# A minibinder against a bacterial histidine kinase

The binder covers a patch of a bacterial histidine kinase that runs from a helix bearing alanines, a leucine and lysines, across a strand, to a loop with aromatic side chains and a nearby aspartate.

Target sequence: MLKQTMPCVLVIDDEAILCKRLKTALEKMGCNVETFVDGSEALKRIEERCFDIVVIDLKIGKVDGMQILETIKQKKPNTEVIIITGFATAGVAKEALKKGASEFISKPFWLKDLYNAISRLTKKTQKRELLVT

Starting binder, 91 residues long: NEEEEEEYNEEELKGLSPGLKRLYRVLRRKGVSRSQARALIDIAKEIPAKELEGFLKIATRALKRAKSKREAVRLAMAFFNAALKIVVAAQ

Structure prediction before any mutation:
């Protein structure tokens, strides 16, 4: 039996149809995925368990995805954060990376691009684990 | 609101350096949206001078060779991300 390090991924985006499509697709690719359309509910969930990767839309109704990014990096610094957004500007993107986002992806995006980012970040984590044990 | 992003008007285009203006025109000719093209040019303007010319040369050449709008948009977003990392890493 293969020892699997299945990535635990949380998706936060107020577009419920996108969340459903991402969950289905990423699960088929070997991820364990939870989705939230409400940022406050997502933050409560992050307090309850660890995620390897959090995918955040910067625009989530009234909640600022940048504030969610800050909260995650402050409380869970080993969690990798991928930002997706429909409205990329130079200023917003720079701020996200300075606050600790690992990747920044503009909508519309191909699912492959998101998966490649998740795969790259997961492999980085697995490499660190192998070096010690 | 998707229409709140700034677009370059003709006066703003006139103010771009020749290399930045060339990149913007190639982006638009290949079908990259005004907002995405603006985003790339805006971050590219912040690249340190010694790295900017090389970045513009590589990006413009790659976009000219794009075979479809889909490929051009992917390249534009890849160059946006690359420029972003250069700008953030400059210290």
């Amino acid at each position: 039996m293969l020892k699997q390090t299945m990535p635990c991924v949380l998706v936060i985006d107020d577009e419920a149809i996108l969340c459903k499509r991402l969950k289905t697709a990423l699960e088929k690719m070997g991820c364990n995925v939870e989705t939230f359309v409400d940022g406050s509910e997502a933050l409560k969930r992050i307090e309850e368990r660890c995620f390897d990767i959090v995918v955040i839309d910067l625009k989530i109704g009234k909640v600022d995805g940048m504030q969610i990014l800050e909260t995650i990096k402050q409380k869970k610094p080993n969690t990798e954060v991928i930002i997706i957004t429909g409205f990329a500007t130079a200023g917003v993107a720079k701020e996200a990376l300075k606050k600790g986002a690992s990747e920044f992806i503009s909508k519309p995006f191909w699912l492959k691009d998101l998966y490649n980012a998740i795969s790259r970040l997961t492999k980085k984590t697995q490499k660190r684990e192998l070096l010690v044990t | 609101n998707e229409e709140e992003e700034e677009e370059y008007n003709e006066e703003e285009l006139k103010g771009l350096s020749p290399g930045l203006k060339r990149l913007y025109r190639v982006l638009r000719r290949k079908g990259v949206s005004r907002s995405q093209a603006r985003a790339l040019i805006d971050i590219a303007k912040e690249i340190p001078a010694k790295e900017l010319e090389g970045f513009l040369k590589i990006a413009t050449r790659a976009l000219k060779r794009a075979k479809s709008k889909r490929e051009a948009v992917r390249l534009a977003m890849a160059f946006f991300n690359a420029a972003l990392k250069i700008v953030v890493a400059a210290q």

The binder meets this surface with helices 4 and 6. Its Ile43, Glu46, Leu84 and Val88 lie against the target helix, between Ala90 and Lys98. Binder Met77 and Phe80 reach the strand, and binder Arg70 and Arg74 rest on target Trp110. All structures here are modelled, and every effect on binding comes from a computed interface score rather than an experiment.

## Helices 4 and 6 across the patch

The first mutant, Ile43Leu, leaves predicted affinity about where it was. Either isomer packs from helix 4 against target Ala90 and Lys94, so the exact branching seems unimportant. Binder Leu84 also picks up target Phe104, but the starting design remains the running best.

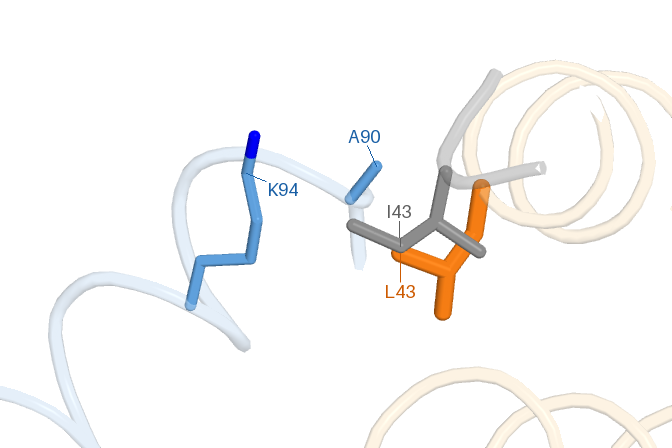
Ile43Leu beside target Ala90 and Lys94, with the old side chain gray, the new one orange and target residues blue. Dashes in these pictures mark polar contacts in a single prediction; only those that persist from model to model count as bonds in the text.

With Val73His, on helix 6, predicted affinity rises. Valine has no steady partner, whereas histidine hydrogen-bonds to the backbone of target Pro108. Reaching the loop apparently outweighs the loss of binder Arg74's salt bridge to target Asp113. His73 is carried forward.

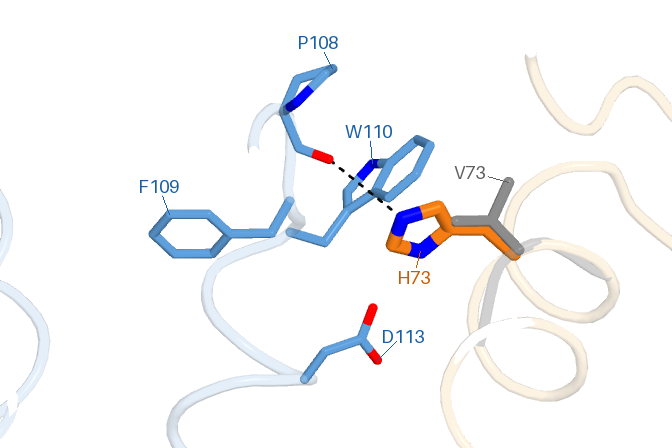
Val73His with target Pro108, Phe109, Trp110 and Asp113, the old binder overlaid on the new pose.

Ala39Leu and Arg70His come together, and the mutant is far superior by the score. On helix 4, alanine only grazes the target, while the longer leucine settles against target Ala88 and Thr89. Binder His70 keeps the contact with target Trp110 and adds a hydrogen bond to target Asp113, and binder Asn81 now meets target Glu103. Both edits are kept, though this mutant cannot divide the credit.

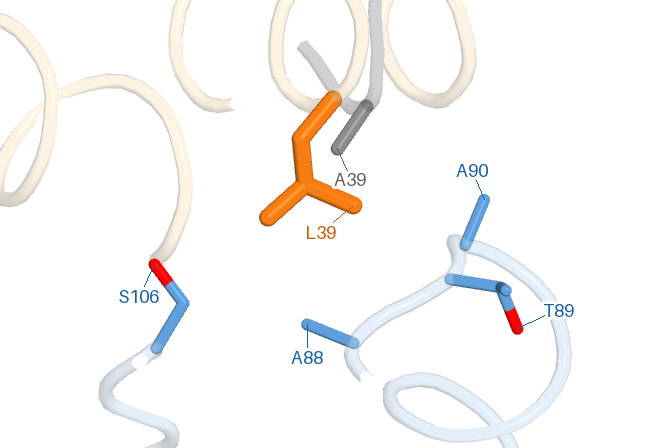
Ala39Leu with target Ala88, Thr89, Ala90 and Ser106.

Next is His73Ile, and predicted affinity falls. In the running best, this histidine lies against target Trp110 and hydrogen-bonds to target Asp113. Isoleucine keeps only the packing, and a contact gained between binder Met77 and target Ser106 does not compensate. The loss could reflect either histidine's polarity or its flat shape. His73 stays.

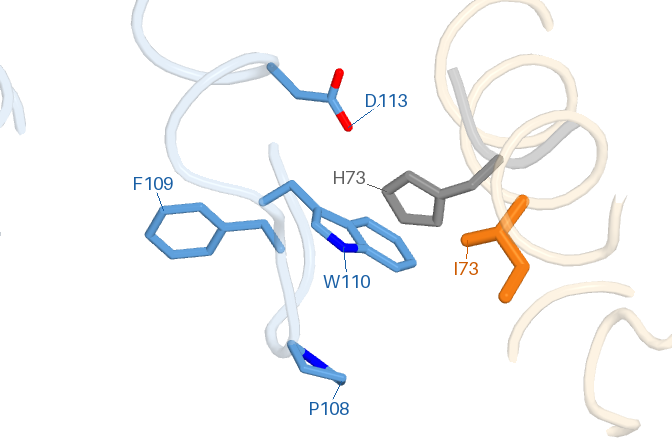
His73Ile with target Pro108, Phe109, Trp110 and Asp113.

Leu40Phe, on helix 4, is superior by the score and joins the running best. Neither side chain touches the target steadily, so direct contacts do not explain the gain. Elsewhere, binder Gln36 gains a hydrogen bond to the backbone of target Pro108, binder His73 loses its bond to target Asp113, and binder Phe80 leaves target Ala93. The larger ring may shift how the helices sit.

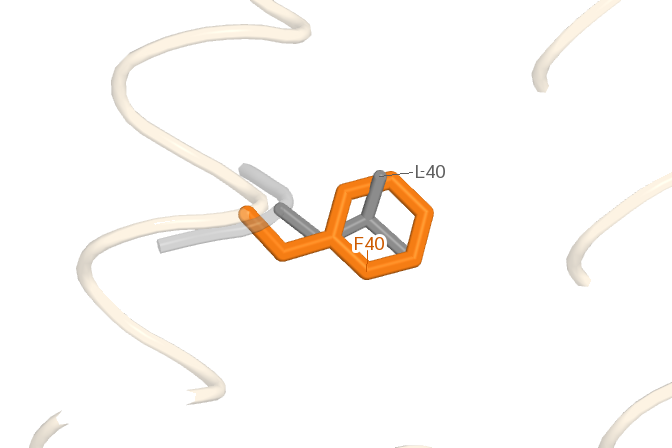
Leu40Phe, with no target residue near enough to draw.

## Along helix 6

Predicted affinity falls with Asn81Ala, which is set aside. Asparagine rests on target Glu103 and hydrogen-bonds to the backbone of target Phe104. Alanine scarcely reaches the glutamate and has no amide to offer the strand, a likely cause of the drop. Binder His70 also loses its bond to target Asp113.

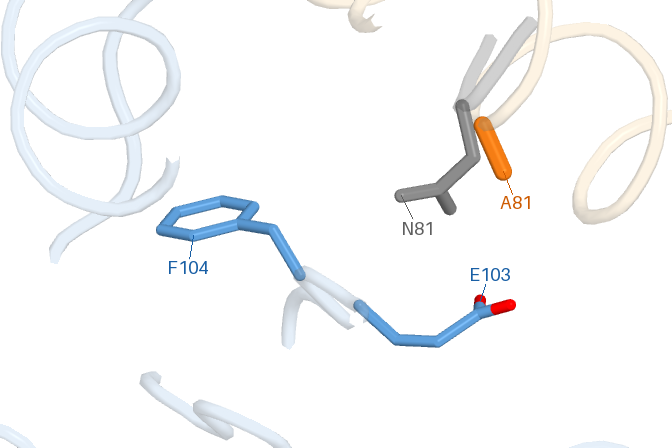
Asn81Ala with target Glu103 and Phe104.

Leu84Glu is far inferior by the score. Leucine nestles among target Ala93, Lys94 and Leu97, whereas the mutant cannot be placed reliably on the target. A carboxylate here would probably shed water only to face mostly hydrocarbon, a cost the nearby lysine seems unable to repay. Leu84 is retained.

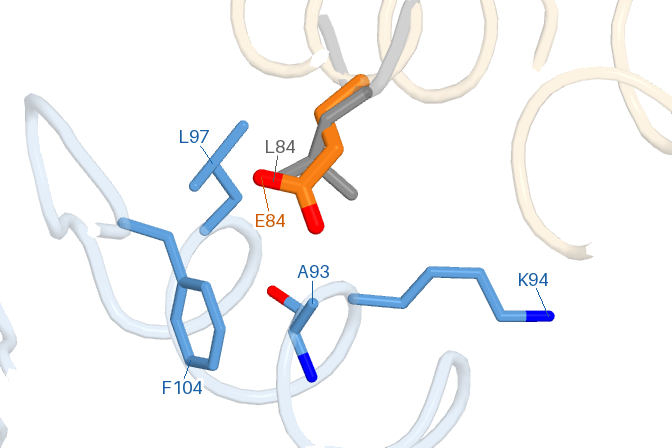
Leu84Glu overlaid on the earlier design's pose, with target Ala93, Lys94, Leu97 and Phe104.

His73Tyr scores about level with the running best, which stands. Histidine at this stage bonds to the backbone of target Pro108 and lies against target Phe109 and Trp110. Tyrosine gives up the bond, keeps both aromatic neighbours and touches target Asp113. Set beside valine and isoleucine, this suggests that a flat ring is what suits the loop.

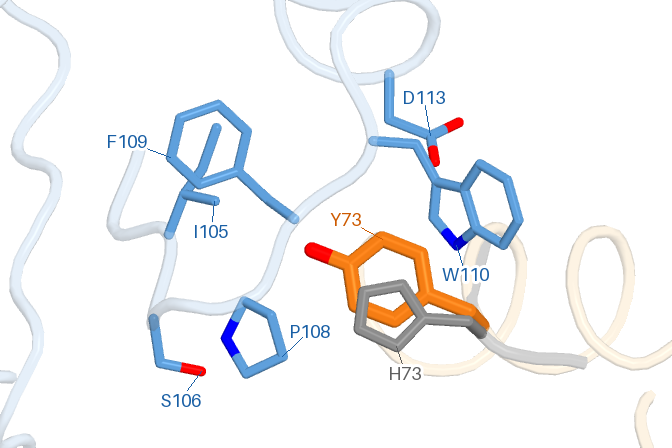
His73Tyr with target Ile105, Ser106, Pro108, Phe109, Trp110 and Asp113.

His70Arg restores the starting residue, and predicted affinity holds steady. Both side chains cover target Trp110, and arginine turns the hydrogen bond with target Asp113 into a salt bridge. His70 stays, but the tie points to Leu39 as the likelier source of the earlier paired gain.

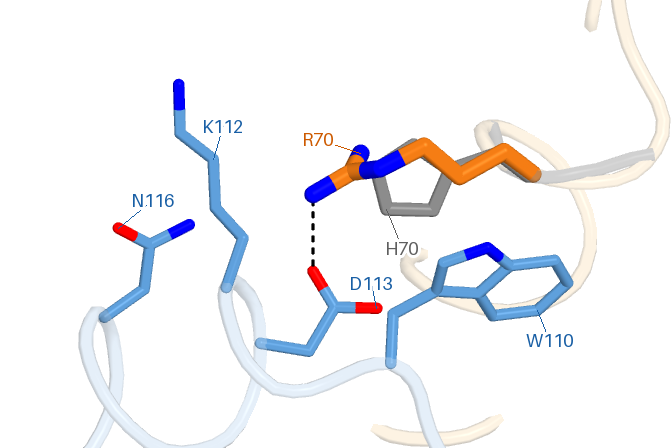
His70Arg with target Trp110, Lys112, Asp113 and Asn116.

## Facing the target's helix and strand

Ile43Val makes little difference to predicted affinity and is not adopted. The shorter valine keeps target Ala90 but no longer reaches target Lys94, while binder Leu84 gains target Phe104. Position 43 appears to accept several aliphatic shapes.

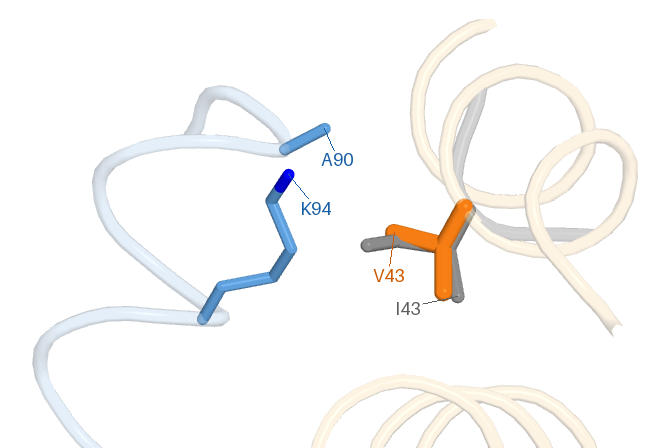
Ile43Val with target Ala90 and Lys94.

When Ile43Leu is paired with Glu46Arg, predicted affinity falls sharply, and neither edit is kept. In the running best, Ile43 touches target Ala90 and Lys94, and Glu46 forms a salt bridge with that lysine. The mutant has no trustworthy docked arrangement. Because Ile43Leu alone was neutral in the starting design, suspicion rests on Arg46, which would put positive charge opposite positive charge.

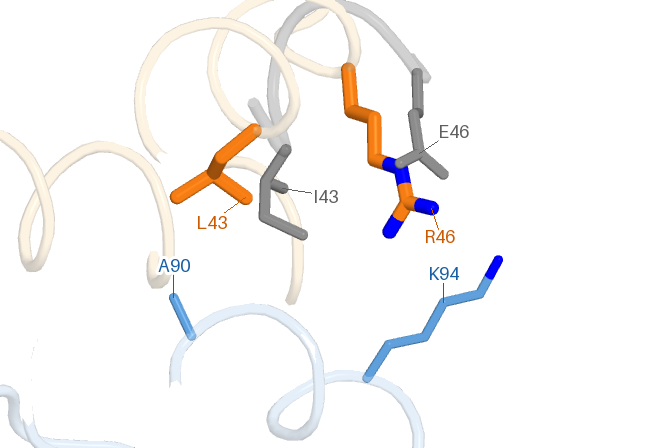
Ile43Leu and Glu46Arg with target Ala90 and Lys94.

Glu3Arg with Asp42Met is neither superior nor inferior by the score. Binder position 3, on helix 1, has no lasting target contact with either residue, and position 42, on helix 4, only brushes target Ala90 before and after. Charge changes probably matter little at such peripheral sites. The running best is unchanged.

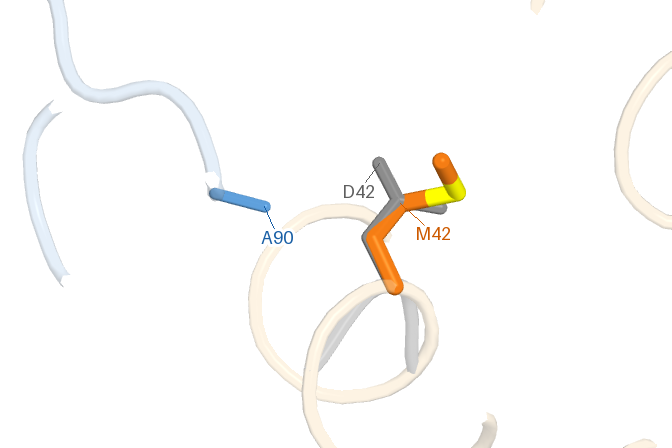
Asp42Met with target Ala90.

Asn81Thr is inferior by the score. As with alanine, the bond to the backbone of target Phe104 disappears, contact with target Glu103 fades, and binder His70 lets go of target Asp113. Threonine is polar, but its hydroxyl sits closer to the main chain than asparagine's amide, so reach and geometry seem to count. Asn81 stays.

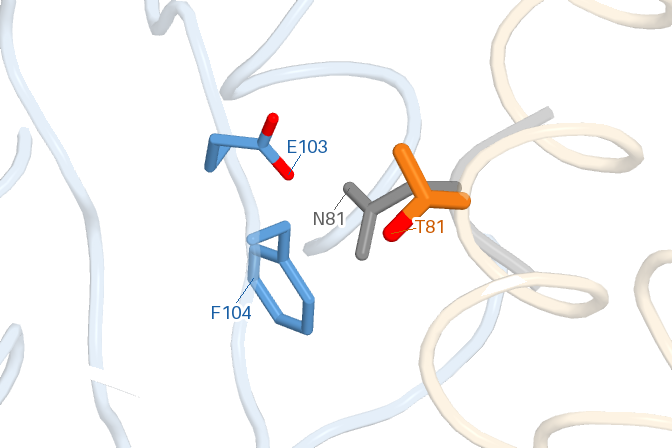
Asn81Thr with target Glu103 and Phe104.

Combining Ile43Phe and Leu84Ile brings a large fall in predicted affinity, and both edits are dropped. The original pair covers target Ala90, Ala93, Lys94 and Leu97, but the mutant's placement is too uncertain to read contacts from. Phenylalanine may crowd the target helix, or isoleucine's branch near the backbone may fit poorly. Neither edit is tested alone.

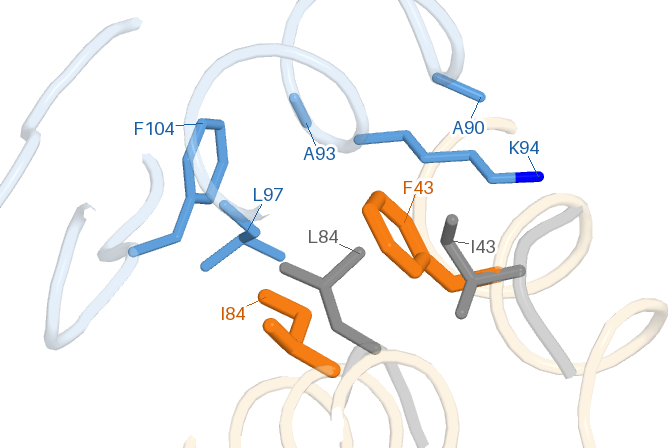
Leu84Ile and Ile43Phe with target Ala90, Ala93, Lys94, Leu97 and Phe104.

## The charged flanks and the aromatic loop

The mutant carrying Glu46Arg and Arg74Glu is far inferior by the score and is discarded. Binder Arg46 replaces the salt bridge to target Lys94 with a close approach of like charges. Binder position 74 trades target Asp113 for packing and a hydrogen bond with target Asn116, and the aspartate's hydrogen bond passes from binder His70 to His73. Repulsion at the lysine fits both mutants containing Arg46, although an acid near the aspartate could also contribute.

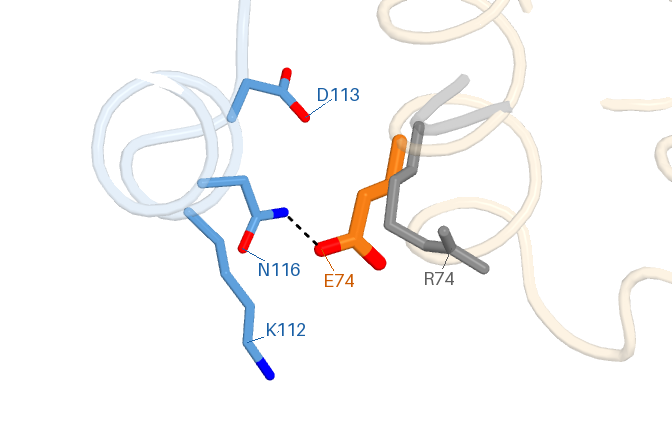
Arg74Glu with target Lys112, Asp113 and Asn116.

With Arg74Ala, predicted affinity is essentially unchanged. Alanine nearly loses touch with target Asp113, whose hydrogen bond again moves from binder His70 to His73. Arg74 stays but looks dispensable, so its removal alone is unlikely to explain the previous fall.

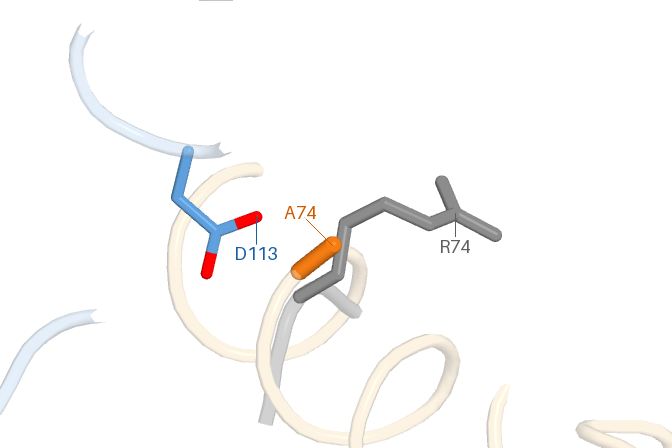
Arg74Ala with target Asp113.

His73Phe roughly ties with the running best by the score, and histidine remains. Phenylalanine cannot hydrogen-bond to the backbone of target Pro108, yet it still lies against target Phe109 and Trp110. This strengthens the inference that ring packing matters more here than the bond.

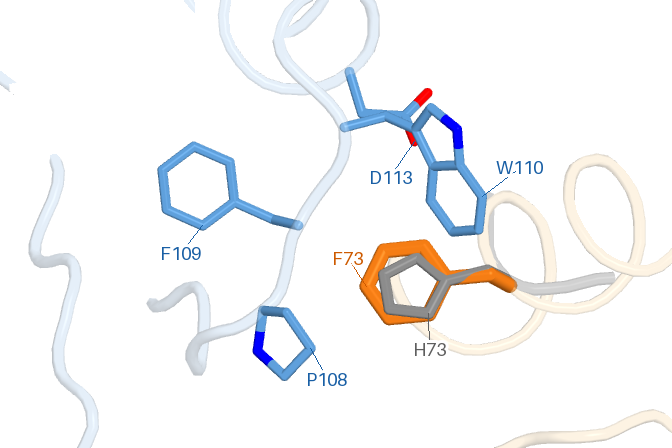
His73Phe with target Pro108, Phe109, Trp110 and Asp113.

## The whole interface

The overall best carries Ala39Leu, Leu40Phe, Arg70His and Val73His. It is far superior to the start by the score, and its interface is predicted with confidence.

Final binder: NEEEEEEYNEEELKGLSPGLKRLYRVLRRKGVSRSQARLFIDIAKEIPAKELEGFLKIATRALKRAKSKHEAHRLAMAFFNAALKIVVAAQ

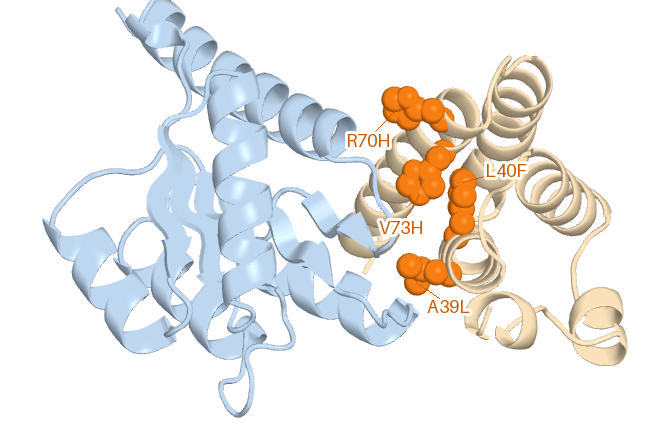
The final complex, with the target pale blue, the binder pale orange and side chains that differ from the start as orange spheres.

Against the target helix, the predictions favor leucine at binder position 84, a modest aliphatic side chain at 43, and glutamate at 46 opposite target Lys94. They also favor leucine at binder position 39, though it is never tested alone, and phenylalanine at 40, which seems to act indirectly. Along the strand, they prefer asparagine at binder position 81, within reach of the target backbone. Near target Trp110, they favor an aromatic ring at binder position 73 and accept histidine or arginine at 70.

The choices they disfavor in the binder are an acid at 84, alanine or threonine at 81, and valine or isoleucine at 73. On the evidence of paired edits only, they also warn against a positive charge at 46 and against Phe43 together with Ile84.